# Fitting a minibinder to the loop and helices of TrmB

The surface covered by this 85-residue minibinder lay on TrmB, a sugar-specific transcriptional regulator from Halobacteria, and the target sequence may represent just one domain of that protein. The patch took in the end of a helix, the proline-containing loop that followed it, and a later helix in which a tryptophan sat among acidic residues. The binder met it with three strands, their connecting loops and its second helix.

Target sequence: MLAGTPTVVEIVDTLLDLPARRESDESELAELAGVSRRSAQSHTETLVRAGVLTEVPGTTPQRYRVDEDSEVVEHLWELDAAVARSGPTRD

Starting binder: MSELERKVEKALRERFPGVEIKATEYPLKEGRFEIVVTARTRDKNGNLKEFEFALRYFQSSPNVPESIFREKIKRGKSIIKRRLQ

Backbone model:
């Protein structure tokens, strides 16, 4: 779970809503998530190592996309879907 | 255009009638897919504002259960509302 770290949570929440094909540099990610550019920069490396983002080769400035091939992203998307379904007040 | 694309556009246009909505289905791996929504509107000065997001589905289109459809539309409405603020 990513709860308890507001900046990382805001970034991941933003990433989960981006089209899988969307390529973004750090400035665009910061703007989309509503965080400072320095904050986006500091978390981007962690998110690449964690398998949430992947680097788009040959781009300057470096662009990133959601790593749709990683198990981490698959589980994040499935978790997001499960939370939507598991509303305990179905009736 | 698929039936799901049409349903998403209709639901979002109904909530945001001043916003131009386009929904396009794209495949993901292993039979999953996403609906990419592009929203366009104009501010008070006539300047174009455009943004996009994805609603993800883990079922084969077009047989999305109504409860899942409603939850994804609720998510889409929340996203658009936040971006229009």
């Amino acid at each position: 779970m990513l709860a308890g770290t507001p900046t990382v949570v805001e970034i991941v929440d933003t990433l989960l809503d981006l089209p899988a094909r969307r390529e973004s540099d750090e400035s665009e990610l910061a703007e989309l998530a509503g965080v400072s550019r320095r904050s986006a920069q500091s978390h981007t490396e962690t998110l690449v190592r964690a398998g949430v983002l992947t680097e788009v080769p040959g781009t300057t400035p470096q662009r990133y996309r959601v790593d749709e091939d990683s198990e981490v992203v698959e589980h994040l998307w499935e978790l997001d879907a499960a939370v939507a379904r598991s509303g305990p007040t179905r009736d | 255009m698929s039936e799901l694309e049409r349903k998403v556009e209709k639901a979002l246009r109904e909530r945001f009638p001043g916003v131009e909505i386009k929904a396009t289905e794209y495949p993901l791996k292993e039979g999953r897919f996403e609906i990419v929504v592009t929203a366009r509107t104009r501010d008070k000065n006539g300047n174009l504002k455009e943004f996009e997001f994805a609603l993800r589905y883990f079922q084969s289109s077009p047989n999305v259960p109504e409860s899942i459809f409603r939850e994804k539309i609720k998510r889409g409405k929340s996203i658009i509302k936040r971006r229009l603020q």

All structures here were computed, and the binding outcomes were scored from those models rather than measured. Each mutant was made from, and compared with, the best design up to that point, called the parent.

## The sheet over the P19 loop

The first mutant was A54K, in strand 3 of the binder. A54 rested against target P19 and made a backbone-to-backbone hydrogen bond with target D17. Carrying A54K, the binder was predicted to attach less firmly. The lysine kept those contacts, reached target L18 and W77, and formed a salt bridge with E68. It also hydrogen-bonded to the L18 backbone, while binder R56 lost its own bond there. The long side chain may have gained its contacts at a neighbour's expense.

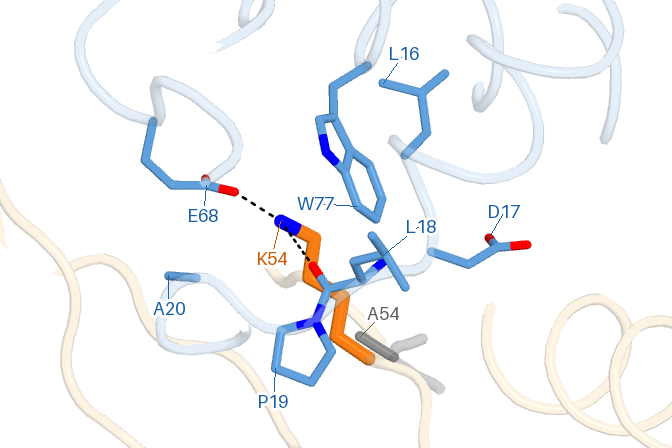
A54K beside target D17, L18, P19, E68 and W77, with the old side chain gray, the new one orange and target residues blue. Throughout, dashed lines are the polar contacts of just the one model drawn; only those that persist from model to model count as bonds in the text.

Next came L28F/E34Q. L28, in strand 1, only grazed target A20 and E68, whereas E34, in strand 2, lay against P19 and hydrogen-bonded to the A20 backbone. Swapping in the pair gave a much weaker predicted binder, with no reliable docking position. An amide might be a poor substitute for the carboxylate, or the ring might be too bulky, but the two effects could not be separated.

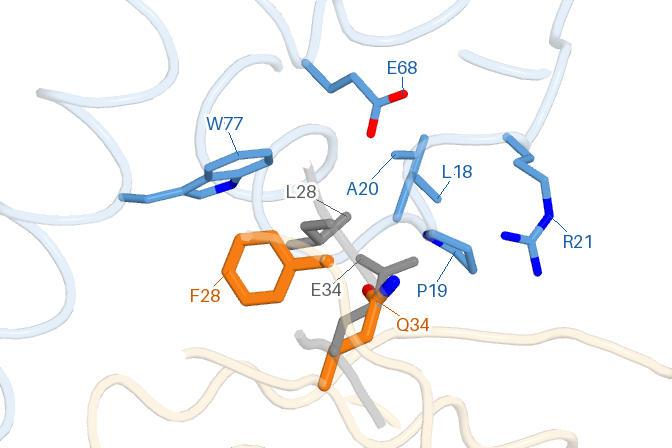
L28F/E34Q near target P19, A20, R21, E68 and W77.

V36T placed a hydroxyl on a strand 2 residue that leaned on target P19. For this variant, the predicted affinity improved, and it became the parent. Threonine, similar to valine in size and branching, touched the same proline, so the contacts did not explain the gain.

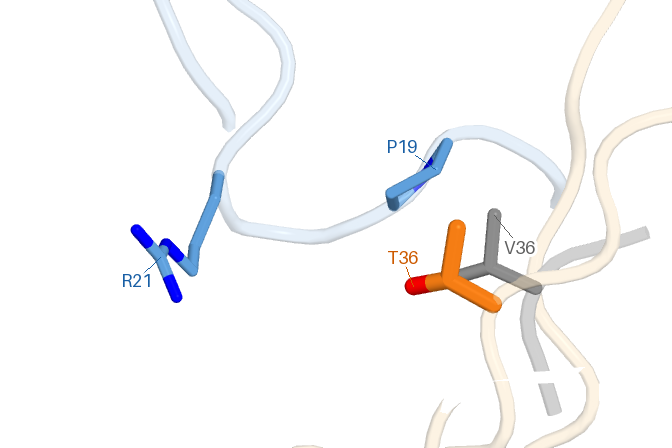
V36T with target P19 and R21.

## Facing the W77 helix

Y26E/R32L altered strands 1 and 2. Y26 lay along target R21, and R32 formed salt bridges with target E74 and E78. With both substitutions, the binder was expected to hold on more firmly, and this mutant became the parent.

The binder shifted on the target. L32 settled against W77, which binder F58 no longer touched, and E26 only brushed R21. Binder K29 gained a hydrogen bond to the E68 backbone, R56 gained a salt bridge with D80, and binder E30 was no longer close to the like charge of E74. Covering a tryptophan with leucine may have been worth more than exposed salt bridges, although neither substitution was tested alone.

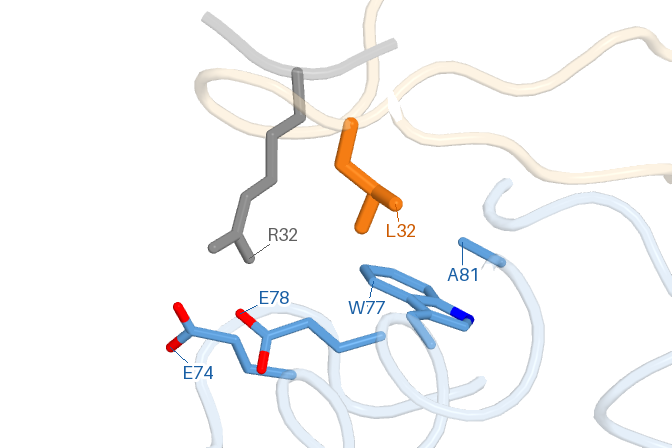
R32L facing target E74, W77, E78 and A81.

K72Q changed a helix 2 lysine that hydrogen-bonded to the backbone of target D80 and A81. Swapping it in left modelled binding about level with the parent, which was retained. The glutamine made only glancing contact with A81 and A84, and the binder moved. R56 lost D80, but K29 exchanged its E68 bond for a salt bridge with E74, L28 met A20 and F58 regained W77. These gains and losses may have roughly cancelled.

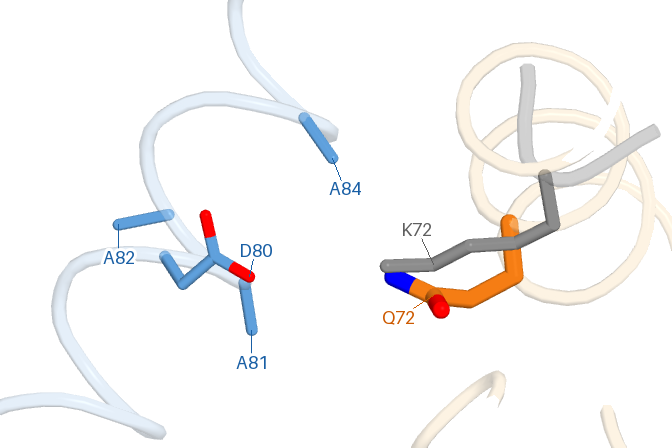
K72Q near target D80, A81, A82 and A84.

## The central strands and helix 2

In K29R/A54I, the strand 1 lysine being replaced touched target W77 and bonded to the E68 backbone, while A54 still sat against D17 and P19. For this variant, the computed affinity declined sharply, and the binder could not be placed with confidence. A branched isoleucine could have crowded the backbone pairing with D17, though the arginine may also have contributed.

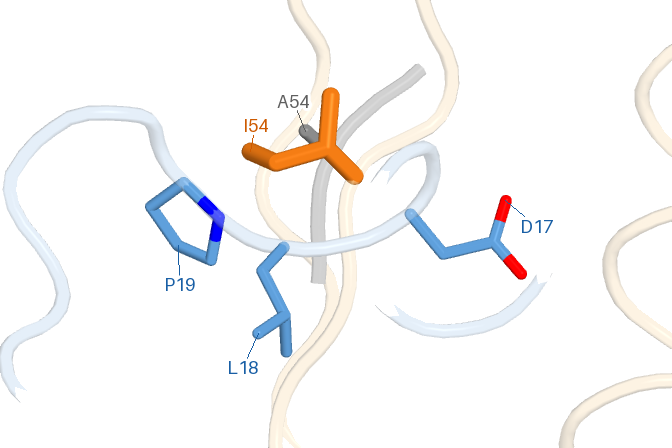
A54I against target D17, L18 and P19.

E34Y put an aromatic ring in place of the glutamate that touched target P19 and bonded to the A20 backbone. Carrying it, the binder was predicted to attach far less firmly, and no dependable complex emerged. A carboxylate is well suited to accepting a hydrogen bond from a backbone NH, and tyrosine probably could not reproduce that geometry.

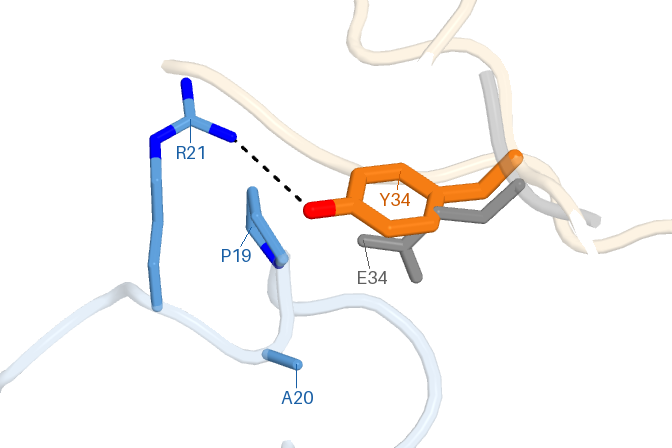
E34Y beside target P19, A20 and R21.

R82M replaced a helix 2 arginine that formed a salt bridge with target D17 in this parent. Swapping in methionine produced a weaker predicted binder. M82 found no lasting partner, and binder R56 lost its contacts with D80 and A81, although L28 gained A20 and F58 gained W77. Removing a positive charge near an acidic surface was a plausible cause.

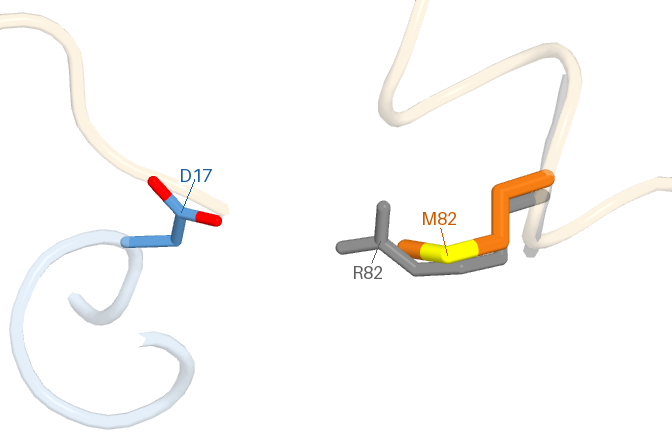
R82M and target D17.

E34R reversed the charge of the residue that met target P19 and the A20 backbone. For this variant, the predicted affinity fell steeply, leaving the binding position uncertain. Arginine donates hydrogen bonds rather than accepting them, so it probably could not take over the glutamate's role.

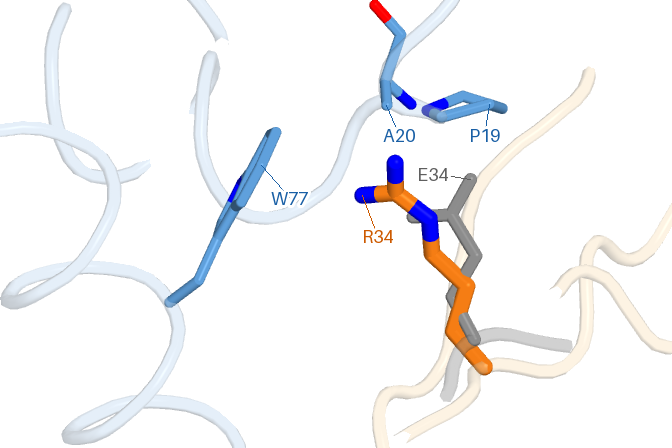
E34R, with the mutant laid onto the earlier design's pose, near target P19, A20 and W77.

A54M introduced a long, nonpolar side chain where alanine touched target P19 and paired with the D17 backbone. Carrying A54M, the binder was expected to attach much less firmly, and the model offered no trustworthy arrangement. This single substitution suggested that there was little room here. Lysine had perhaps fared less badly because its charged tip could reach E68.

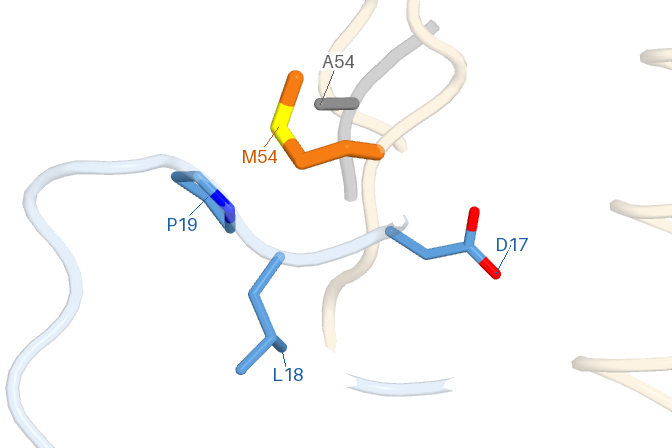
A54M next to target D17, L18 and P19.

R56A shortened a strand 3 arginine that hydrogen-bonded to the backbone of target L16 and L18, lay against W77, D80 and A81, and formed a salt bridge with D80. Swapping in alanine gave a weaker binder in the prediction. A56 only skimmed D80, and the binder slid, bringing its Y57 against L16 and W77 but taking F58 away from E78, A81 and A82. The arginine had apparently helped position the binder by linking the target's loop region to the W77 helix.

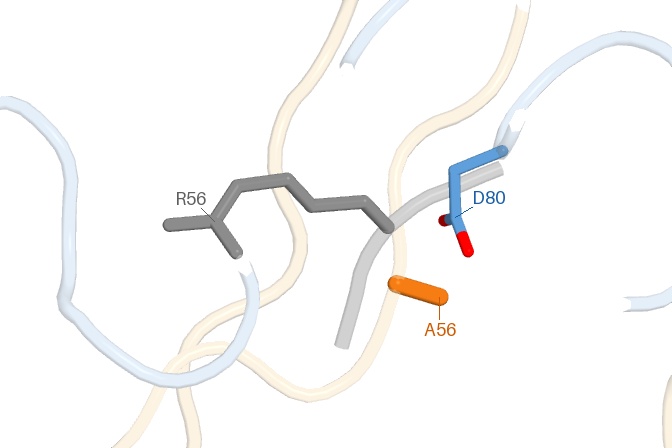
R56A, with the old binder laid onto the new pose, beside target D80.

## Across the face of the sheet

T36V restored the original valine where threonine rested on target P19. For this variant, the computed affinity improved, and it became the parent, still carrying Y26E/R32L. V36 kept the proline contact. Elsewhere, binder P27 gained a backbone hydrogen bond to R21, L28 met A20, and K29 traded its E68 bond for a salt bridge with E74, while R56 lost D80. Since the opposite substitution had helped earlier, the preference may have depended on the neighbouring residues, or the two differences may have reflected variation between predictions.

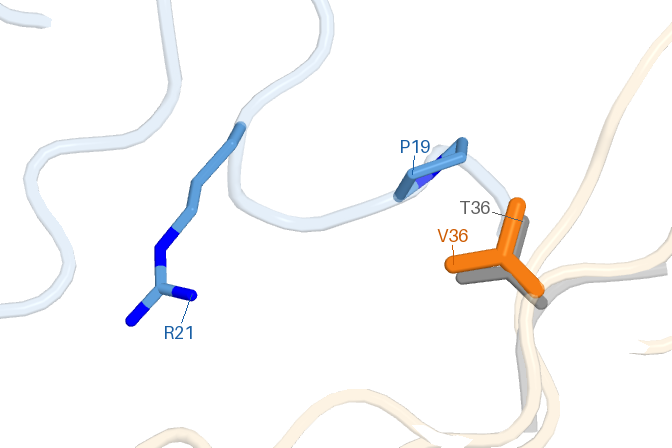
T36V with target P19 and R21.

E34L offered a nonpolar side chain of similar size in place of the glutamate at target P19 and A20. Carrying it, the binder was predicted to attach far more loosely, without a well-defined position. Leucine could in principle cover a proline, but its side chain cannot hydrogen-bond, which suggested that the link to A20 mattered more than nonpolar contact.

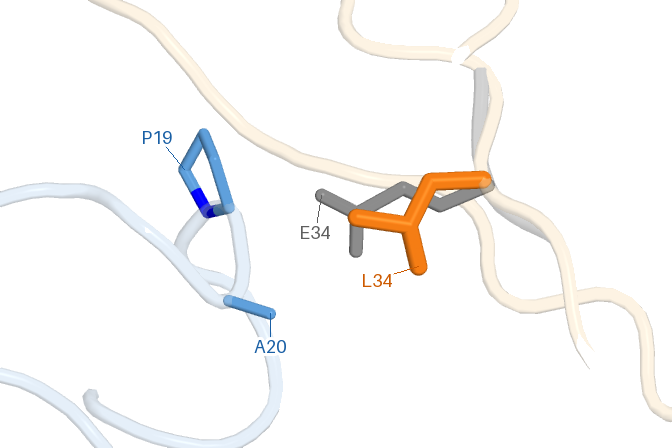
E34L, with the mutant laid onto the earlier design's pose, by target P19 and A20.

L28R changed a strand 1 leucine that now touched target A20 and W77. With arginine swapped in, the mutant was modelled to bind about as well as the parent, which stayed in place. R28 kept A20 and gave up W77 for a salt bridge with E68. Binder E26 and E52 both formed salt bridges with R21, while P27 lost its bond to that residue. The new charge pairs seemed only to offset what was lost.

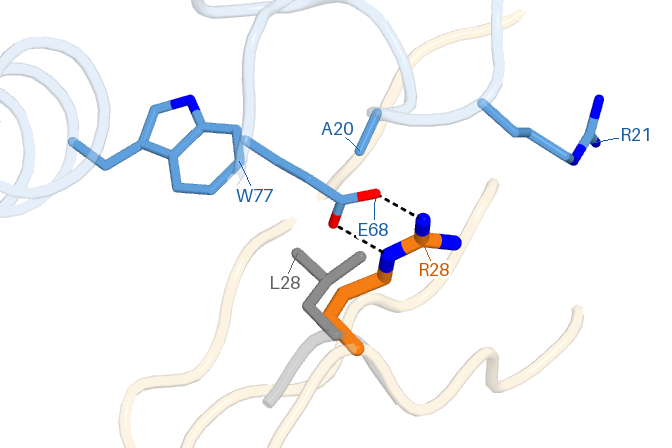
L28R among target A20, R21, E68 and W77.

E26W/F58Y enlarged two side chains. E26 had only slight contact with target R21, and F58, in the loop after strand 3, lay on W77, E78 and A81. For this variant, the predicted affinity declined. W26 rested against R21, and Y58 kept W77 and E78 and hydrogen-bonded to the E78 backbone, but lost A81. The contacts gave no clear explanation, and neither substitution could be singled out.

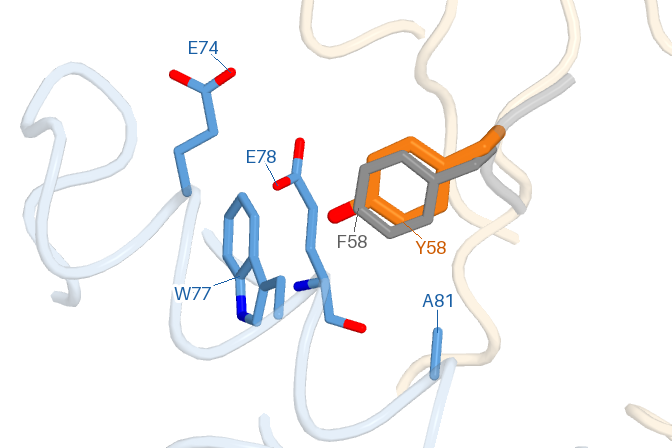
F58Y against target E74, W77, E78 and A81.

A54E/R82H combined changes in strand 3 and helix 2. A54 retained its contacts with target D17 and P19, whereas R82 had no persistent partner in this parent. Carrying the pair, the binder was expected to attach much less firmly, and no convincing complex was found. A larger, negative side chain near target D17 and E68 was the likelier cause, though the histidine could not be excluded.

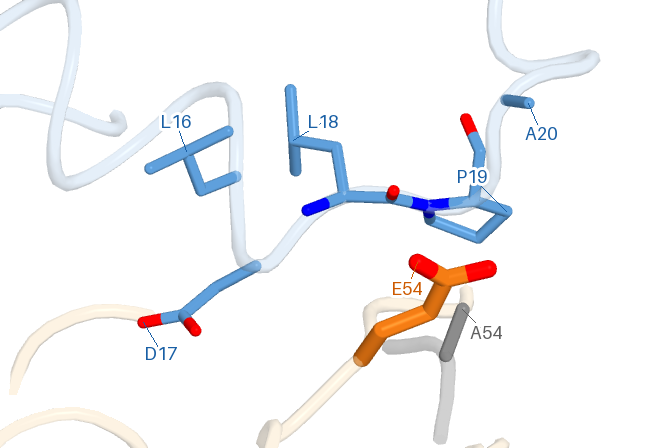
A54E near target L16, D17, L18, P19 and A20.

E34Y was then tried in the parent bearing V36, where E34 again touched target P19 and bonded to the A20 backbone. Swapping it in gave a far weaker predicted binder that could not be docked reliably. Tyrosine thus appeared unsuitable whether threonine or valine occupied position 36.

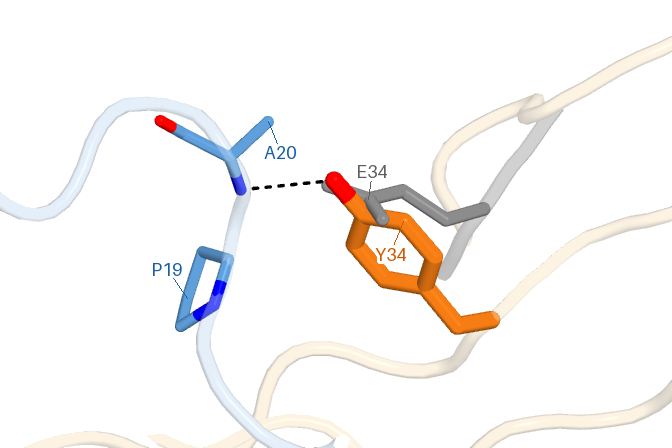
E34Y beside target P19 and A20.

E34W/R56M replaced that same glutamate along with the arginine that bonded to the backbone of target L16 and L18 and touched W77. For this variant, the computed affinity dropped heavily, and the binder's placement was unresolved. Neither new side chain could be expected to recreate the old bonds to the target backbone, but their separate costs were unknown.

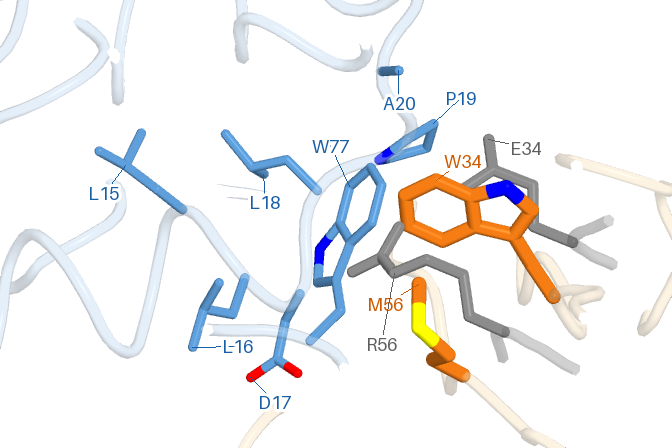
E34W/R56M around target L16, D17, L18, P19, A20 and W77.

## What the TrmB surface wants

The best design was the parent produced by T36V, which differed from the start only by Y26E/R32L. It was predicted to bind far better than the starting binder, and its interface was modelled with confidence.

Final binder: MSELERKVEKALRERFPGVEIKATEEPLKEGLFEIVVTARTRDKNGNLKEFEFALRYFQSSPNVPESIFREKIKRGKSIIKRRLQ

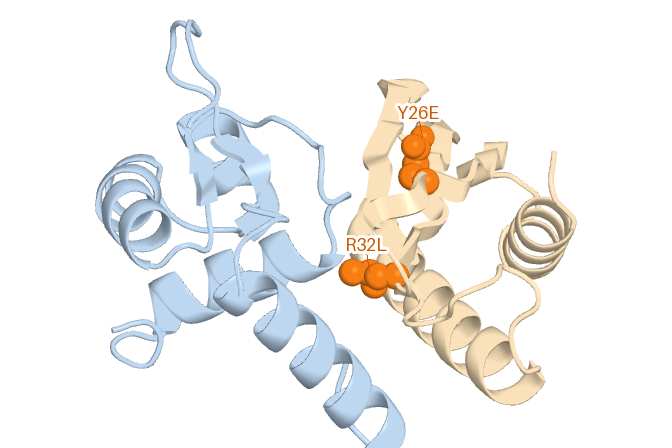
The final complex, with the target pale blue, the binder pale orange and the side chains that differ from the start shown as orange spheres.

The predictions favored a close fit to the target backbone from L16 to A20. That meant glutamate at binder position 34 to bond to A20, a small alanine at 54 where the backbone paired with D17, and arginine at 56 to reach L16 and L18. Valine at 36 covered P19 in the final design, although threonine had been preferred in the starting background.

Target W77 was best served by a largely nonpolar cover from binder L28, L32 and F58, with L32 supported only in combination with E26. Charge pairs surrounded this centre: binder K29 with target E74, E52 with R22, and R75 with D17 and D80. Arginine at 82 was also favored over methionine, while positions 28 and 72 tolerated arginine and glutamine, respectively.

The predictions argued most strongly against replacing E34 or enlarging A54, and also against shortening R56. Extra contacts alone did not raise predicted affinity, and every mutant that altered one of these three positions fell behind its parent.